Interviewer: Which surface of the target does this antibody Fv cover?

Designer: A patch of strand, loop and helix on a RanBP2-type domain-containing protein from Chryseobacterium, where hydrophobic side chains lie beside basic ones. All structures and binding changes here are computational predictions, not observations.

Interviewer: The target sequence is: MEANSNTSKKMCPSYLGKIGAQLFGVVSKDGKVRFITPLTVTEDFLERNKDKNSLEQRFRFTGKCVEKGCAQWNAEESKCSLSQKVQNLDTHKETELFFCPIRSQCRWFSQDGKEACFACNEVTRNMEELLVGSQQ

The starting binder is: VH: QVQLVQSGAEVKKPGASVKVSCKASGYTFEINLMHWVRQAPGQGLEWMGYIFAFAGYIKYNEKFKGKATMTSDTSASTAYMELSSLRSDDTAVYYCARSDEYSPVLLDYWGQGTTVTVSS VL: DIVMTQSPSTLSASVGDRVTITCKASQSISNKLAWYQQKPGKAPKLLISDASSLQSGVPSRFSGSGSGTEFTLTISSLQPDDFATYFCQQHLTEPATFGQGTKLEIK

Numbering is sequential along each chain, not by an antibody scheme. What does heavy A55V do to binding?

Designer: Predicted binding weakens. This CDR-H2 alanine rests against target F59, and its backbone hydrogen-bonds to target N49. Branched valine may crowd that spot, though the variant has no reliable pose to confirm it.

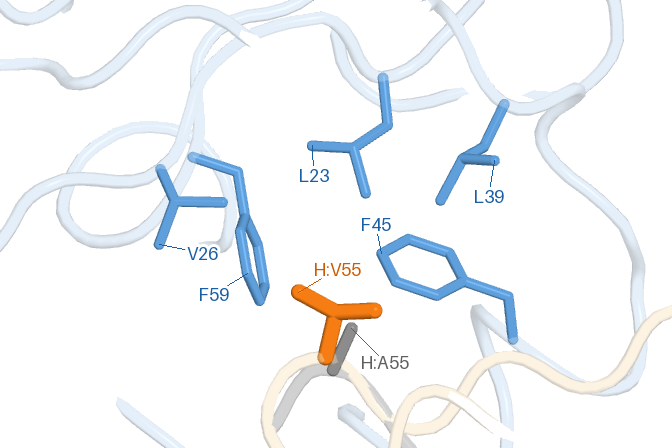
Heavy A55V near target F45 and F59, with the old side chain gray, the new one orange and target residues blue. Here and below, any dashes link polar atoms that lie close in one sampled model; some don't hold up in repeat predictions, and the text doesn't count them.

Interviewer: Would heavy F52V/Y102G hurt binding?

Designer: Yes, it's predicted to. Heavy F52 touches target V26 and L39, while heavy Y102, in CDR-H3, meets target F99 and bonds through its backbone to target T37. Shrinking both probably costs packing, but the new pose is uncertain and neither substitution is isolated.

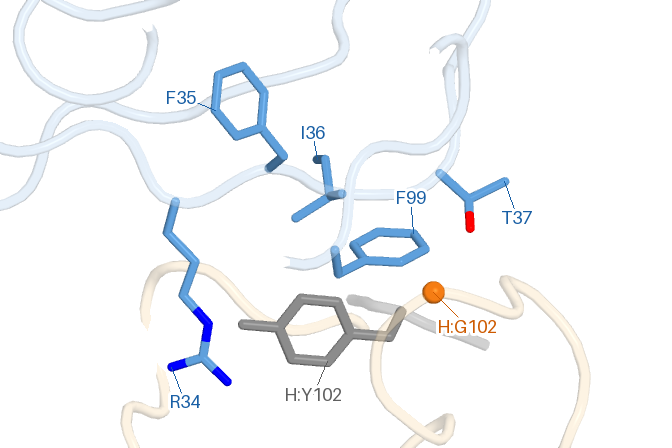
Heavy Y102G near target T37 and F99.

Interviewer: Does heavy I58Q outperform the parent sequence, meaning the best design so far?

Designer: No, it's expected to underperform. Heavy I58 leans on target R48. Polar glutamine may suit the arginine's hydrocarbon stem less well, though its placement is unresolved.

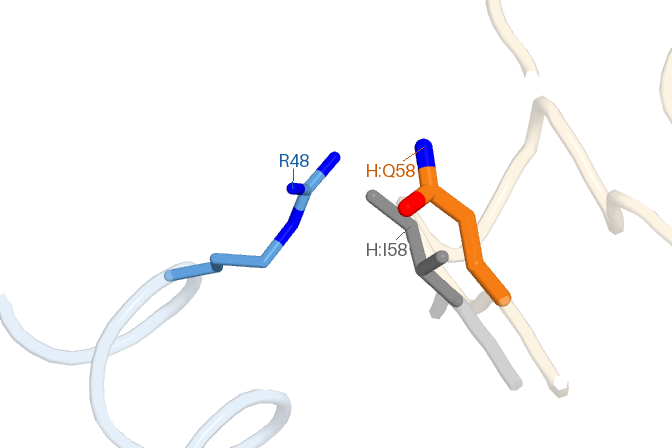
Heavy I58Q near target R48.

Interviewer: What follows from heavy A55Q/Y57L?

Designer: Weaker predicted binding. Heavy Y57 lies across target L39, T40, T42 and F45, and hydrogen-bonds to the target T40 backbone. Leucine lacks both ring and hydroxyl, while glutamine adds bulk near target F59. Either could matter, and no dependable pose emerges.

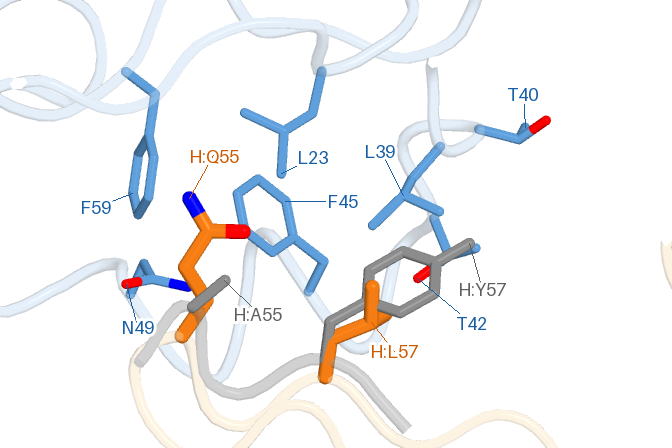
Heavy A55Q/Y57L laid onto the parent's pose, near target T40, F45 and F59.

Interviewer: Would heavy Y50W/E101M harm binding?

Designer: Yes, the prediction is worse. Heavy Y50 only grazes target L39, while heavy E101 contacts target I36 and pairs backbones with target T37. The design enlarges a ring and removes a charge, but its uncertain pose leaves the cause open.

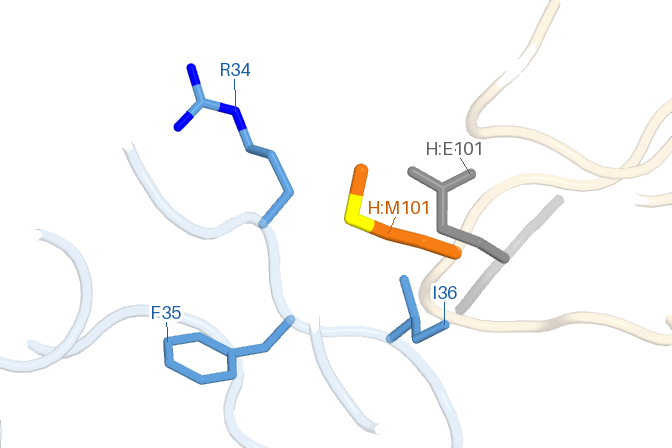
Heavy E101M near target R34 and I36.

Interviewer: Does heavy I58Y/S103G beat the parent sequence?

Designer: No, they're predicted to be on par, so the start stays. Tyrosine keeps isoleucine's contact with target R48, suggesting that either offers enough nonpolar surface. Heavy position 103 merely brushes target T37 as serine or glycine.

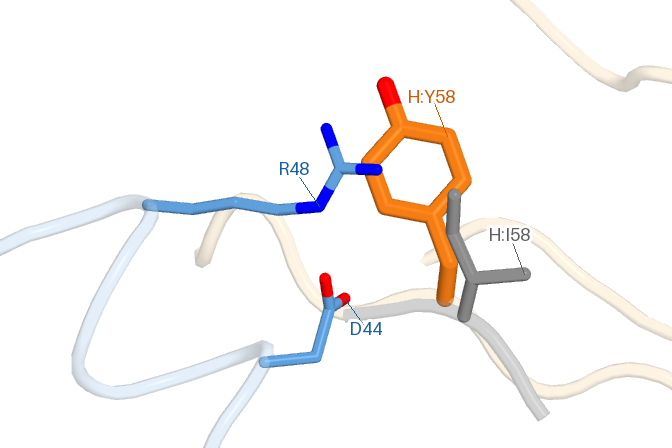
Heavy I58Y near target D44 and R48.

Interviewer: What effect does heavy Y102K have?

Designer: Predicted binding becomes far stronger, making this the parent sequence. Lysine keeps the backbone hydrogen bond to target T37 and the contact with target F99. Its long stem can lie against a ring, but these unchanged contacts don't explain the gain.

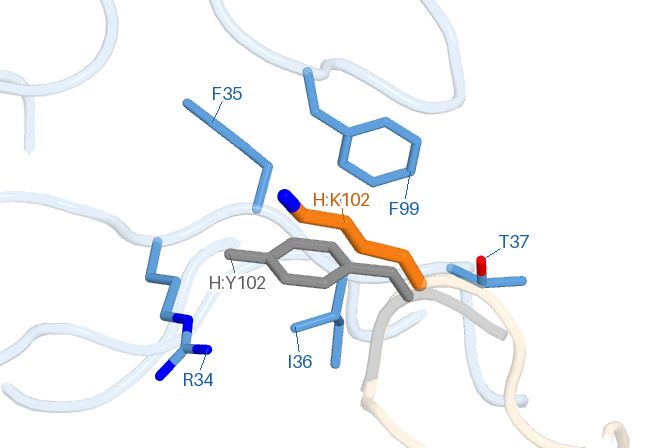
Heavy Y102K near target T37 and F99.

Interviewer: Would heavy F54G/Y57F hurt?

Designer: Yes, it's predicted to hurt badly. Glycine removes the heavy F54 ring from target V26 and F59, and phenylalanine lacks the hydroxyl linking heavy Y57 to the target T40 backbone. Either loss could contribute; the variant can't be placed reliably.

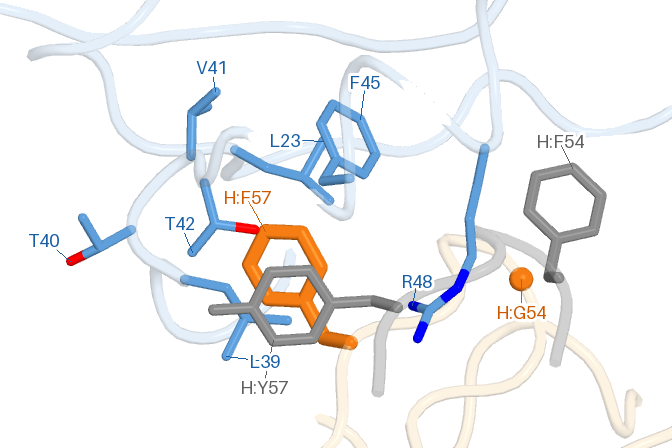
Heavy F54G/Y57F with target L39, T40 and F45.

Interviewer: Is heavy P104N better than the parent sequence?

Designer: No, predicted binding is similar, so proline stays. Both residues touch target T37, and asparagine adds a hydrogen bond to the target P38 backbone. Elsewhere, heavy F52 reaches target L23 and heavy E101 gains a backbone bond to target T37, but heavy I58 leaves target R48. These shifts may cancel.

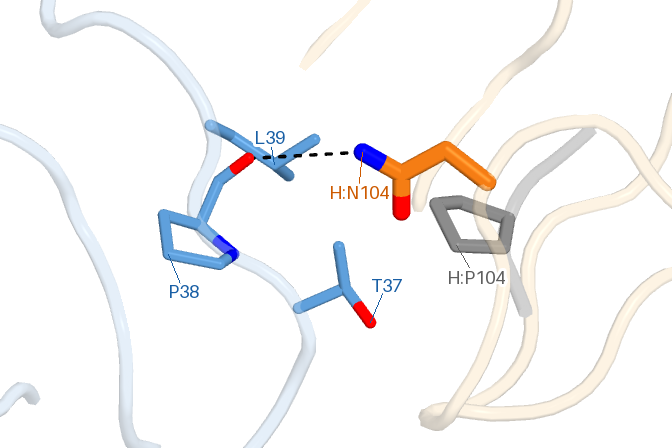
Heavy P104N near target T37 and P38.

Interviewer: What happens with heavy I31Y/E101P?

Designer: Computed binding is far stronger, and both substitutions carry forward. In CDR-H1, heavy position 31 trades target R34 for target S28 and K29, hydrogen-bonding to the latter's backbone. Heavy P101 gives up the salt bridge that glutamate makes to target R34 in the parent, yet still touches target I36 and pairs with the target T37 backbone. Proline may stiffen the loop in a suitable shape, but neither substitution can take sole credit.

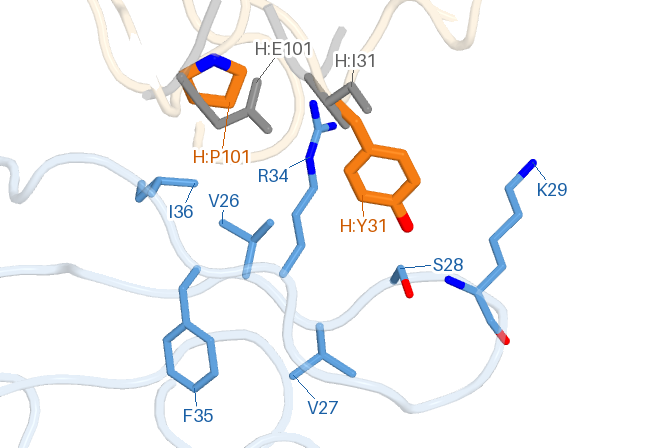
Heavy I31Y/E101P near target S28, K29, R34 and I36.

Interviewer: Would heavy G56Q/Y57S impair binding?

Designer: Yes, severely, by the prediction. Heavy G56 hardly meets target R48, whereas heavy Y57 covers target L39 and F45 and bonds to target T40. Serine is probably too short to do that job, although glutamine could also disturb the loop. The pose is unresolved.

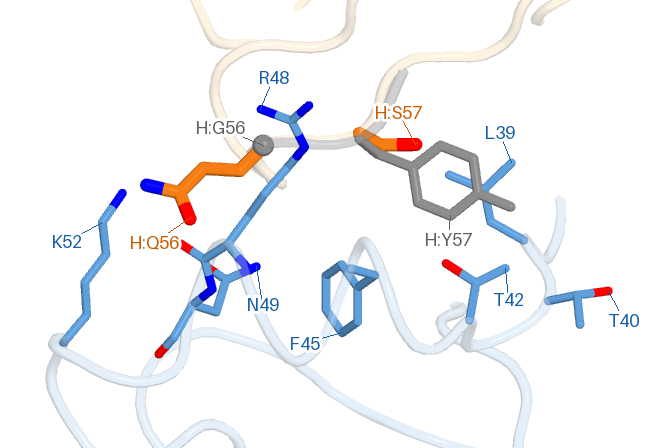
Heavy G56Q/Y57S laid onto the parent's pose, near target L39, F45 and R48.

Interviewer: Does heavy Y31F outperform the parent sequence?

Designer: No, it's modelled as comparable, and tyrosine stays. Phenylalanine loses the bond to target K29 but keeps target S28 and reaches target V26 and R34, which may compensate.

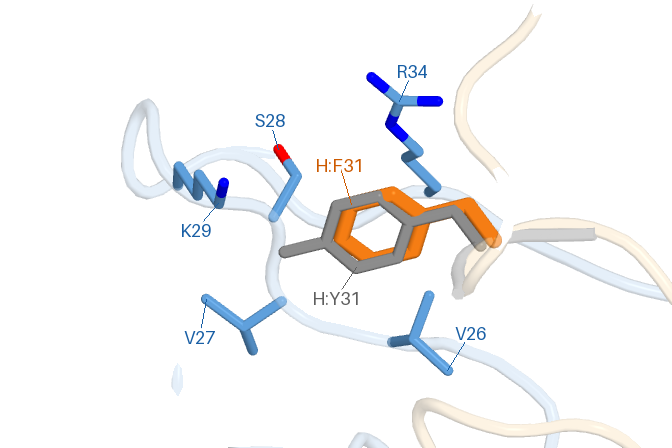
Heavy Y31F near target V26, S28, K29 and R34.

Interviewer: What consequence does heavy Y50V have?

Designer: Predicted binding becomes far weaker. Tyrosine only skims target L39, and valine makes no steady contact. However, heavy F52 loses target L39, and heavy Y31 loses target S28 and its bond to target K29, even as heavy P104 picks up target L39. The tyrosine probably props up the binding loops.

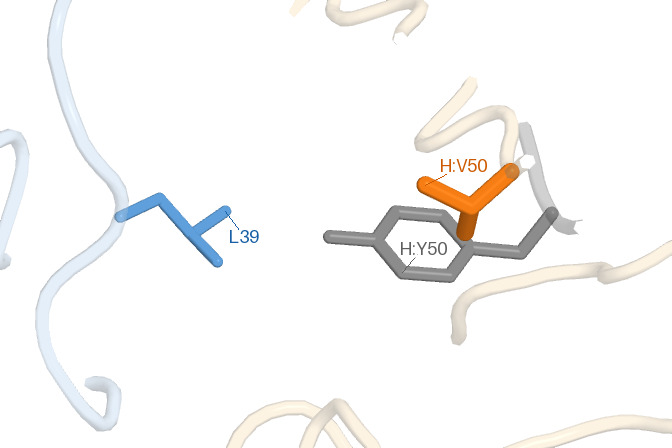
Heavy Y50V near target L39.

Interviewer: Would heavy Y31E hurt?

Designer: No, little effect is expected, and the parent sequence stays. Glutamate replaces the contacts to target S28 and K29 with a salt bridge to target R34. Charge pairing apparently serves about as well as a ring here.

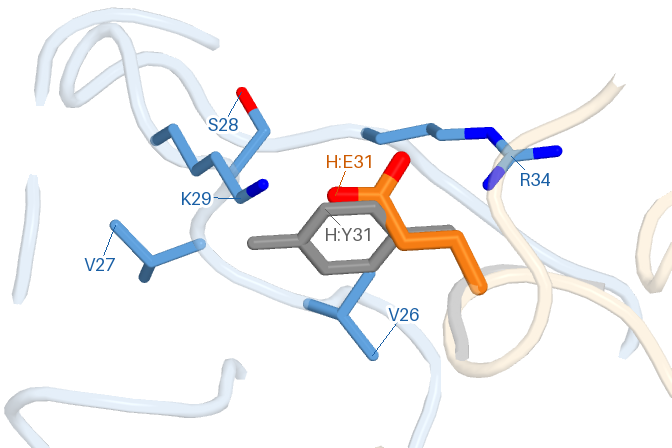
Heavy Y31E near target K29 and R34.

Interviewer: Does heavy K102R improve on the parent sequence?

Designer: No, predicted performance is level, so lysine remains. Arginine is also long and positive, and keeps the contacts with target T37 and F99. Heavy Y31 gains target R34, while heavy F54 loses a backbone hydrogen bond to target R58.

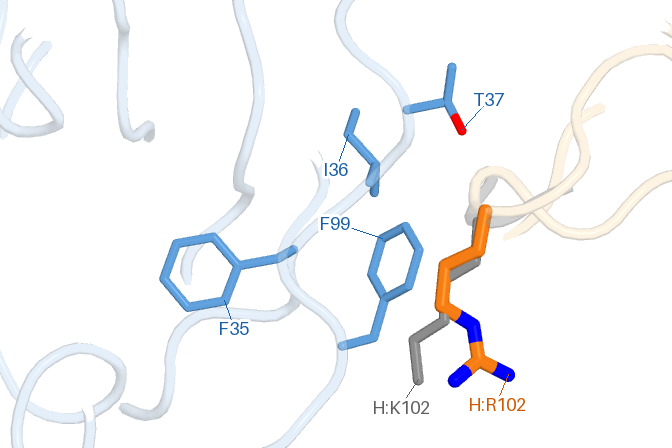
Heavy K102R near target T37 and F99.

Interviewer: What does heavy G56D/P104H do to binding?

Designer: It strengthens predicted binding, and both substitutions are kept. Where glycine scarcely reaches target R48, aspartate lies against it and forms salt bridges with target R48 and K52. Histidine keeps proline's contact with target T37. Heavy Y31 also gains target R34, heavy F54 gains target V27, and heavy P101 adds a backbone bond to target T37. Charge pairing is a plausible cause, but aspartate isn't tested alone.

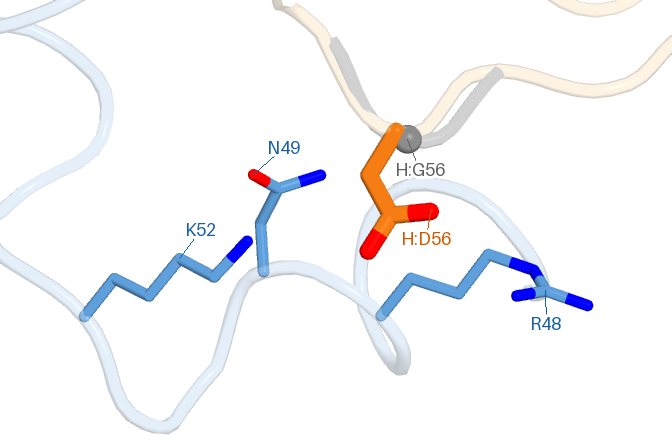
Heavy G56D near target R48 and K52.

Interviewer: Which design comes out best overall?

Designer: Heavy I31Y/G56D/E101P/Y102K/P104H, with the light chain unchanged. It's predicted to bind far better than the start, with a confidently modelled interface.

Its sequence is: VH: QVQLVQSGAEVKKPGASVKVSCKASGYTFEYNLMHWVRQAPGQGLEWMGYIFAFADYIKYNEKFKGKATMTSDTSASTAYMELSSLRSDDTAVYYCARSDPKSHVLLDYWGQGTTVTVSS VL: DIVMTQSPSTLSASVGDRVTITCKASQSISNKLAWYQQKPGKAPKLLISDASSLQSGVPSRFSGSGSGTEFTLTISSLQPDDFATYFCQQHLTEPATFGQGTKLEIK

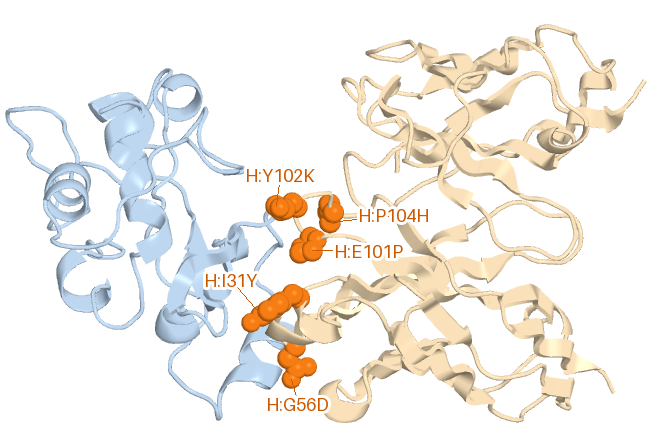
The final complex, with the target pale blue, the binder pale orange and side chains that differ from the start as orange spheres.

Interviewer: So what does this target want from a binder?

Designer: The predictions favor an aromatic CDR-H2, with heavy F52, F54 and Y57 covering target V26, L39, F45 and F59, apparently supported by heavy Y50. Nearby, they favor small alanine at heavy 55 and isoleucine, or perhaps tyrosine, at heavy 58. Acidic residues meet the basic ones: heavy D56 pairs with target R48 and K52, and heavy E30 with target K29.

In CDR-H3, they favor backbone bonding to target T37, with proline at heavy 101 in the best design and a long, positive side chain at heavy 102. Heavy 31 accepts tyrosine, phenylalanine or glutamate, and heavy 104 also seems tolerant. The predictions argue against enlarging heavy 55, putting glutamine at heavy 58, or shrinking the CDR-H2 aromatics, even one that hardly contacts the target.